The target is the molybdopterin synthase sulfur carrier subunit from Actinomycetes.

Target sequence: MKTVQTTETAVVTLTVRYFAAAKAAAGTAEEQLEVPAGATIDEALAAARSRHDTEFARVLERCSFLLDEVAVRDKSQVVHEGATLDVLPPFAGG

Starting antibody Fv, numbered sequentially along each chain: VH: QVQLQQSDAELVKPGASVKISCKASGYTLTDYWIHWAKQKPEQGLEWIGYIDSYNGEAKYNEKFKGKATLTADKSSSTAYMQLNSLTSEDSAVYFCKREDGLHWGQGTTLTVSS VL: DIQMTQSPASLSVSVGETVTITCRASENIYRGLAWYQQKQGKSPQLLVYAASFLADGVPSRFSGSGSGTQYSLKINSLQSEDFGSYYCQHEYDAPYTFGGGTRLEIK

All structures and binding changes here are computed predictions, with no measurement to confirm them.

The first mutant combines heavy Asp31 to Thr, heavy Asp52 to Tyr and light Gly32 to Leu. Originally, Asp31 grazes target Arg62, Asp52 sits near the like charge of target Glu55, and Gly32 brushes target Phe19. The combination is predicted to diminish binding sharply. No reliable pose emerges, so the cause is unclear, and the starting design remains the baseline.

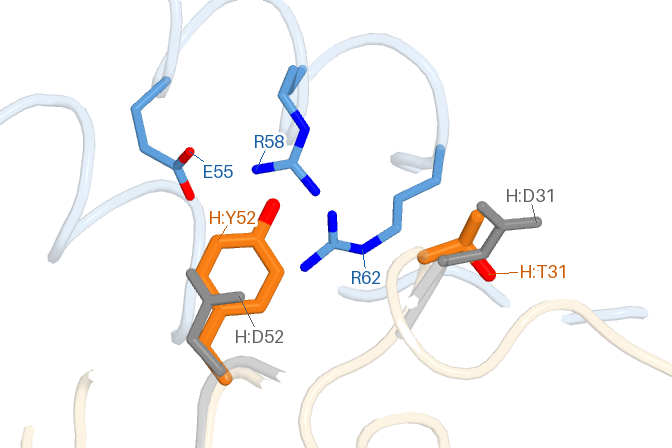
Heavy Asp52 to Tyr and Asp31 to Thr, overlaid on the earlier pose, with old side chains gray, new ones orange and target Glu55, Arg58 and Arg62 blue. These views use one predicted model apiece and draw its polar contacts as dashes; the description keeps to bonds found in a majority of the models.

Next come heavy Tyr54 to Asp, light Ala50 to Leu and light Asp56 to His. Tyr54 rests against target Arg58, Ala50 skims target Leu66 and Leu88, and Asp56 just reaches target Ala92 and Gly93. Together they are predicted to diminish binding greatly. The complex cannot be modelled with confidence, leaving lost ring packing or crowding as guesses. None is kept.

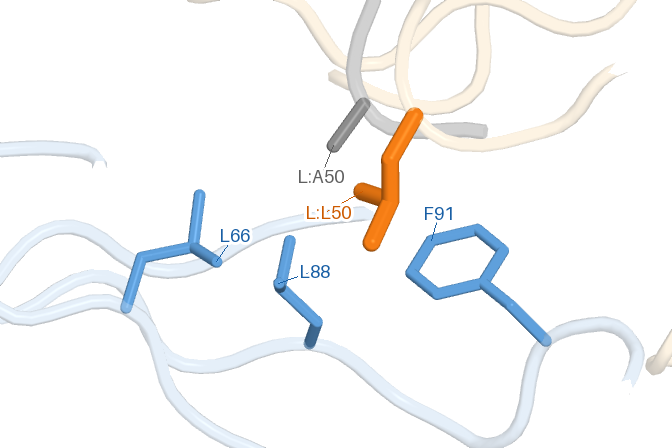
Light Ala50 to Leu, with target Leu66, Leu88 and Phe91.

Light Tyr92 to Trp replaces a CDR-L3 ring lying against target Phe19 and Lys23. This is predicted to boost binding. Trp keeps those contacts, reaches target Ala29 and makes backbone hydrogen bonds with target Ala20 and Lys23. The broader ring and backbone pairing probably outweigh the loss of the salt bridge between light Asp93 and target Lys23. This mutant becomes the baseline.

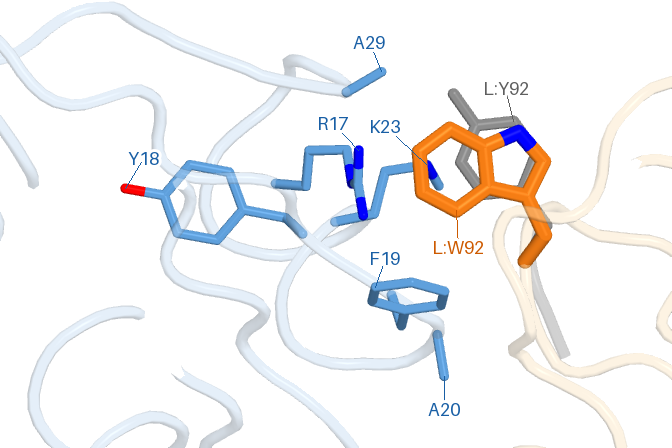
Light Tyr92 to Trp, with target Phe19, Ala20, Lys23 and Ala29.

Heavy Tyr32 to Ile, heavy Leu102 to Ile and light Gly32 to Glu are tried together. Tyr32 contacts target Arg62 and Pro90, Leu102 meets target Ala92, and Gly32 lies at the edge of target Phe19. The set is predicted to diminish binding severely and is dropped. There is no dependable pose to inspect, though a charge beside the hydrophobic Phe19 could be costly.

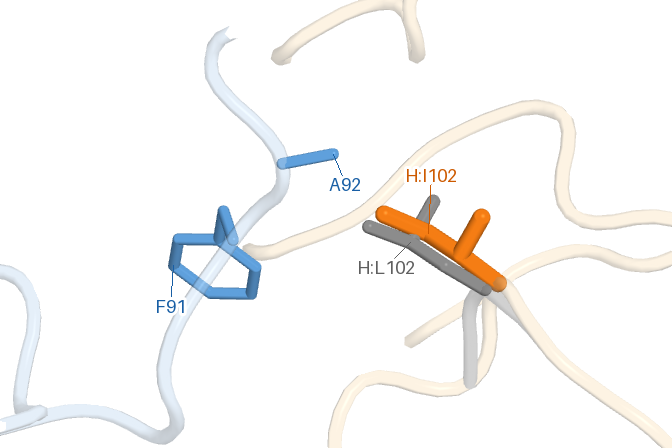
Heavy Leu102 to Ile, overlaid on the earlier pose, with target Phe91 and Ala92.

Within CDR-L3, one mutant makes light Glu91 to Phe, Trp92 to Tyr and Tyr96 to Phe. Glu91 pairs backbones with target Ala20, Trp92 covers target Phe19, Lys23 and Ala29, and Tyr96 touches Ala20 and hydrogen-bonds to its backbone. The trio is predicted to boost binding and becomes the baseline.

Light Phe91 keeps the backbone bond and nestles against target Phe19, Pro89 and Phe91. Light Tyr92 and Phe96 stay on target Phe19 and Ala20 respectively, and the light Asp93 salt bridge returns. Exchanging a charge for a ring in this hydrophobic patch plausibly helps, but no substitution is isolated.

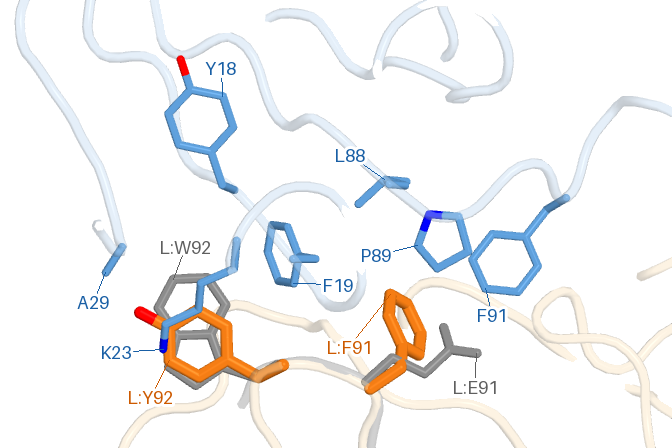
Light Trp92 to Tyr and Glu91 to Phe, with target Phe19, Lys23, Pro89 and Phe91.

Heavy Gly101 to Trp is paired with light Phe91 to Leu. Gly101, in CDR-H3, has no lasting target contact, whereas light Phe91 sits against target Phe19, Pro89 and Phe91. The pair is predicted to diminish binding, so the baseline stands. Trp101 reaches target Leu88, Pro89 and Phe91, but light Leu91 retains only the backbone bond, and heavy Glu99 loses its salt bridge to target Arg62. Those losses may exceed the gain.

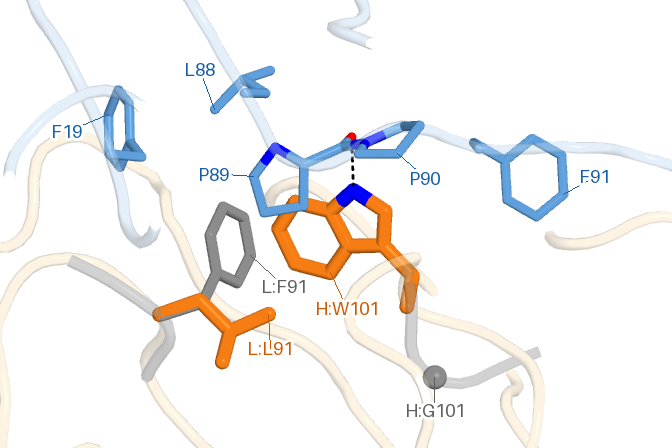
Light Phe91 to Leu and heavy Gly101 to Trp, with target Phe19, Leu88, Pro89 and Phe91.

Another mutant carries heavy Trp33 to Tyr, light Gly32 to Tyr and light Tyr92 to Phe. Trp33 lies over target Ala20, Ala21 and Ala24, while Gly32 skirts target Phe19 and Tyr92 leans on it. These changes are predicted to diminish binding steeply and are discarded. No trustworthy pose results. Crowding at light 32 is a possible cause, since Tyr is far bulkier than Gly.

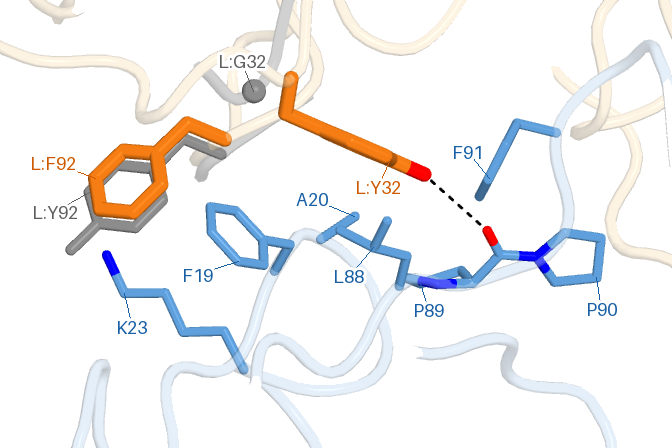
Light Tyr92 to Phe and Gly32 to Tyr, with target Phe19, Ala20 and Lys23.

On its own, heavy Trp33 to Phe shrinks the CDR-H1 ring covering target Ala20, Ala21 and Ala24. Predicted binding is about the same. Phe contacts target Ala21 and Arg62, suggesting that the full reach of Trp is dispensable. The baseline keeps Trp.

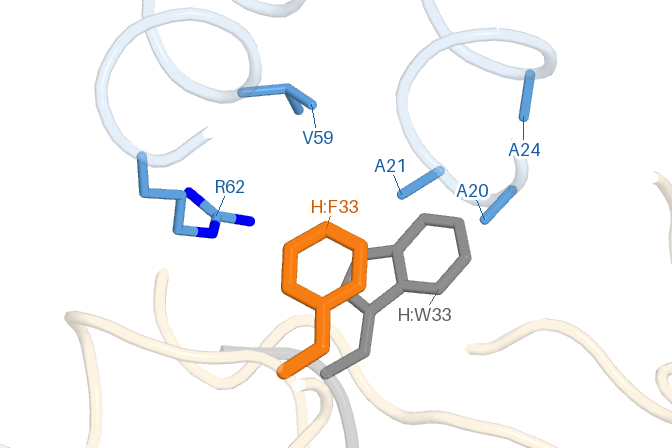
Heavy Trp33 to Phe, with target Ala20, Ala21, Ala24 and Arg62.

Heavy Asp31 to Glu accompanies light Tyr49 to Ile and light Phe91 to Ile. The Asp31 backbone hydrogen-bonds to target Arg62, framework Tyr49 touches target Phe91, and light Phe91 adjoins target Phe19, Pro89 and Phe91. This mutant is predicted to diminish binding and is set aside. Glu31 only grazes Arg62, and Ile49 keeps its contact. Ile91 holds Pro89 but loses both target rings, hinting again that an aliphatic side chain fills this patch less well.

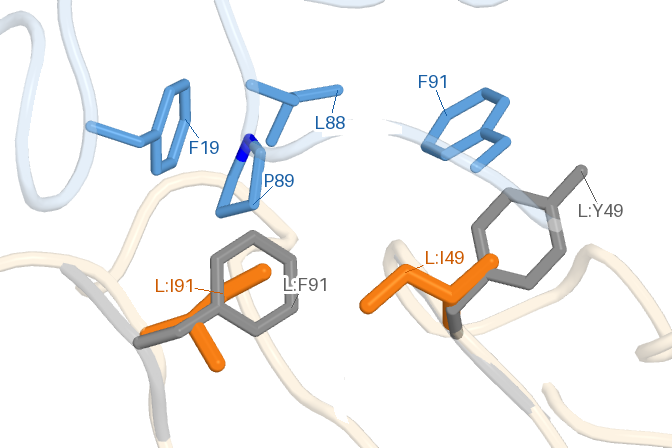
Light Phe91 to Ile and Tyr49 to Ile, with target Phe19, Leu88, Pro89 and Phe91.

Heavy Trp33 to Leu and heavy Gly101 to Phe alter the ring over target Ala20, Ala21 and Ala24 and a glycine with no steady contact. Jointly they are predicted to boost binding, making this the baseline. Leu33 hardly reaches target Ala21 and Arg62, while Phe101 settles on target Pro89. Light Leu46 gains target Phe91 as light Phe91 lets go of it, and light Tyr49 gains target Leu88. Ring packing on proline is a plausible benefit, although neither substitution is tested alone.

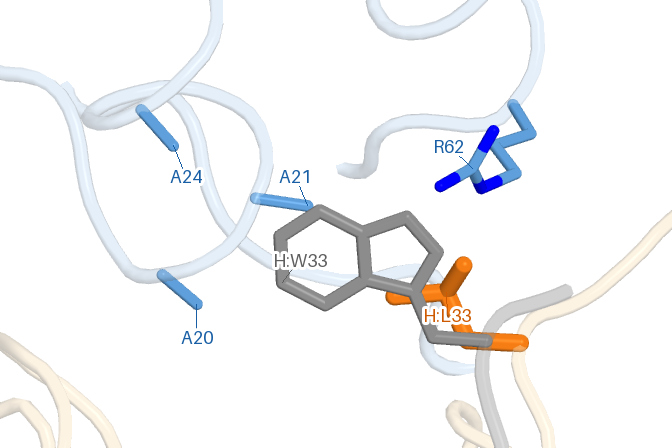
Heavy Trp33 to Leu, with target Ala20, Ala21, Ala24 and Arg62.

Heavy Asp100 to Tyr enlarges a CDR-H3 residue resting on target Pro90. It is predicted to diminish binding by a wide margin. Tyr contacts target Ala20 and Pro89 instead, and the pose shifts. Light Leu46 loses target Phe91, while light Tyr49 loses target Leu88 and its hydrogen bond to the Pro89 backbone. The ring probably cannot fit without displacing the partners, and Asp stays.

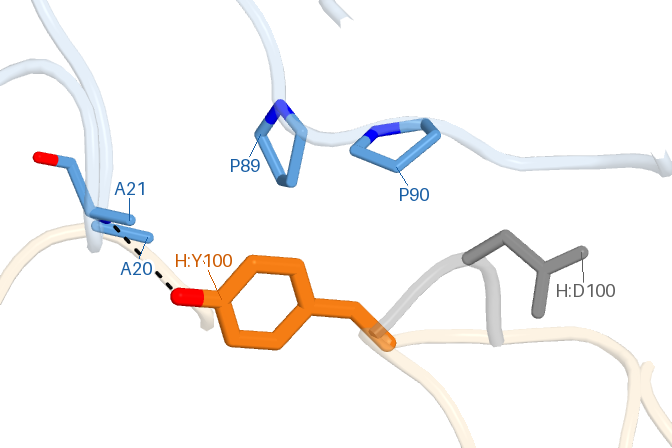
Heavy Asp100 to Tyr, with the old binder overlaid on the new pose beside target Ala20, Pro89 and Pro90.

Heavy Leu29 to Ile, heavy Leu102 to Tyr and light Phe53 to His form the next mutant. Leu29 has no stable target contact, Leu102 touches target Ala92, and Phe53 lies on target Leu66 and Ala71. Little changes in predicted binding, and the baseline holds. Ile29 remains uninvolved, Tyr102 meets target Phe91, and His53 adds a hydrogen bond to the target Glu69 backbone. Contacts lost by light Leu46 and Tyr49 may cancel these gains.

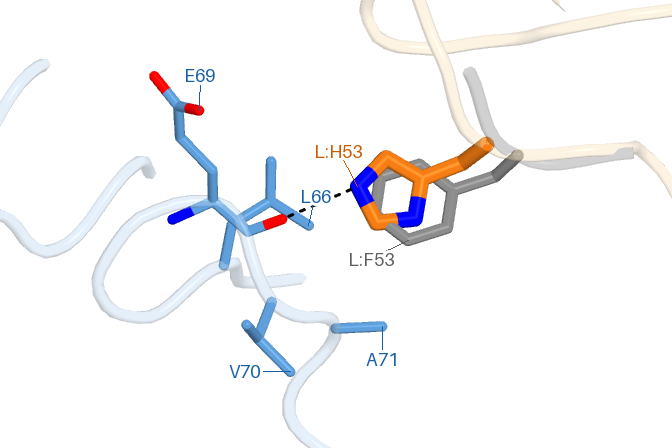
Light Phe53 to His, with target Leu66, Glu69 and Ala71.

Light Asp93 to Asn neutralizes the salt-bridge partner of target Lys23. Binding is predicted to hold steady. Asn still touches Lys23, and the light Tyr92 backbone gains a hydrogen bond to that lysine, perhaps compensating for the lost charge pair. Asp is retained.

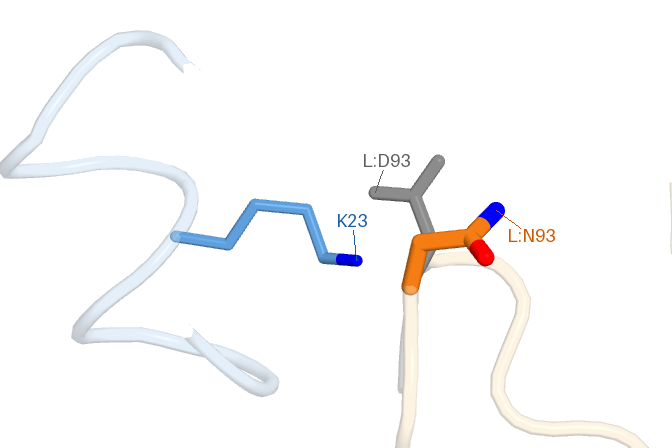
Light Asp93 to Asn, with target Lys23.

Heavy Leu102 to Met changes the side chain next to target Ala92. The prediction is essentially unchanged binding. Met finds no persistent contact, which suggests that the Leu contact contributes little. The baseline is unaltered.

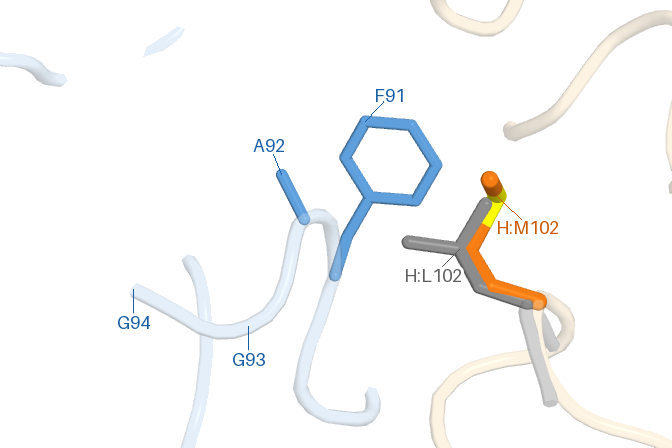
Heavy Leu102 to Met, with target Phe91, Ala92, Gly93 and Gly94.

Light Gly32 to His joins light Phe53 to Tyr. Gly32 sits just off target Phe19, and Phe53 covers target Leu66 and Ala71. This pairing is predicted to diminish binding heavily and is not adopted. His32 presses against target Phe19, Asp86 and Leu88, while Tyr53 leaves Leu66 and hydrogen-bonds to target Arg73. Heavy Glu99, light Leu46 and light Tyr49 all lose packing, so bulk at light 32 may be prying the interface apart.

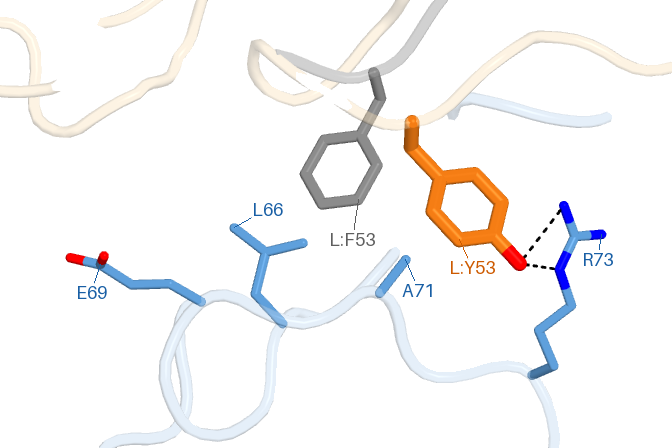
Light Phe53 to Tyr, with target Leu66, Glu69, Ala71 and Arg73.

Light Tyr49 to Leu replaces a ring that contacts target Leu88 and Phe91 and hydrogen-bonds to the target Pro89 backbone. Predicted binding stays about level. Leu keeps only the Phe91 contact, which may be the one that matters here. Tyr stays in the baseline.

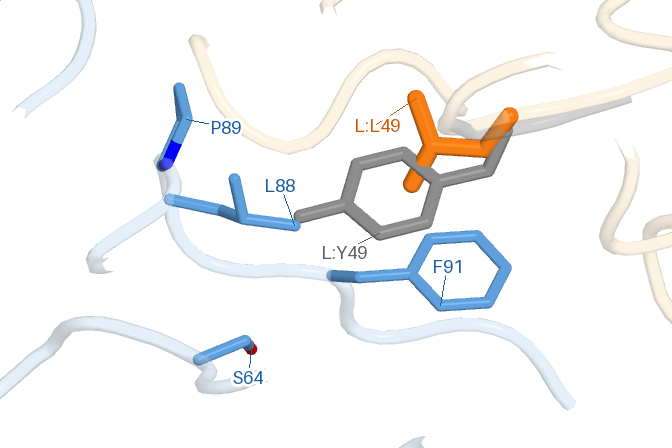
Light Tyr49 to Leu, with target Leu88, Pro89 and Phe91.

The best design carries heavy Trp33 to Leu, heavy Gly101 to Phe, light Glu91 to Phe and light Tyr96 to Phe, with light 92 back at Tyr. Relative to the start, these substitutions are predicted to boost binding greatly, and the interface is modelled confidently.

Final sequence: VH: QVQLQQSDAELVKPGASVKISCKASGYTLTDYLIHWAKQKPEQGLEWIGYIDSYNGEAKYNEKFKGKATLTADKSSSTAYMQLNSLTSEDSAVYFCKREDFLHWGQGTTLTVSS VL: DIQMTQSPASLSVSVGETVTITCRASENIYRGLAWYQQKQGKSPQLLVYAASFLADGVPSRFSGSGSGTQYSLKINSLQSEDFGSYYCQHFYDAPFTFGGGTRLEIK

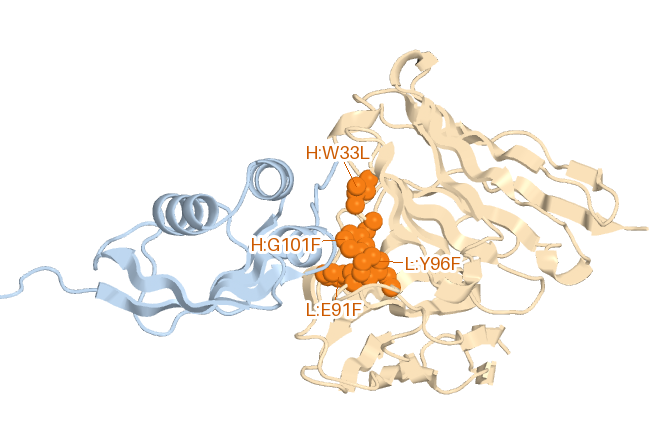
The final complex, with the target pale blue, the binder pale orange and side chains that differ from the start as orange spheres.

The predictions favor aromatic packing on the hydrophobic surface formed by target Phe19 and Leu88 through Phe91. Phe at light 91 and heavy 101 meets this surface, though each arrives alongside other substitutions. Light 92 suits a ring, either Tyr or Trp, and CDR-L3 pairs its backbone with target Ala20. Around this core, heavy Tyr32 and Asp100 rest on target Pro90, light Tyr30 on target Phe19, and light Phe53 on target Leu66 and Ala71.

Salt bridges join heavy Glu99 to target Arg62, heavy Asp52 to target Arg58, light Arg31 to target Glu69 and light Asp93 to target Lys23, although the last appears dispensable. Heavy 33, heavy 102 and light 49 tolerate some hydrophobic alternatives.

The predictions disfavor a bulky ring at heavy 100 and, less certainly, Leu or Ile at light 91. They also favor keeping Gly at light 32, since every mutant that enlarges it is predicted to diminish binding sharply, albeit always with other substitutions present.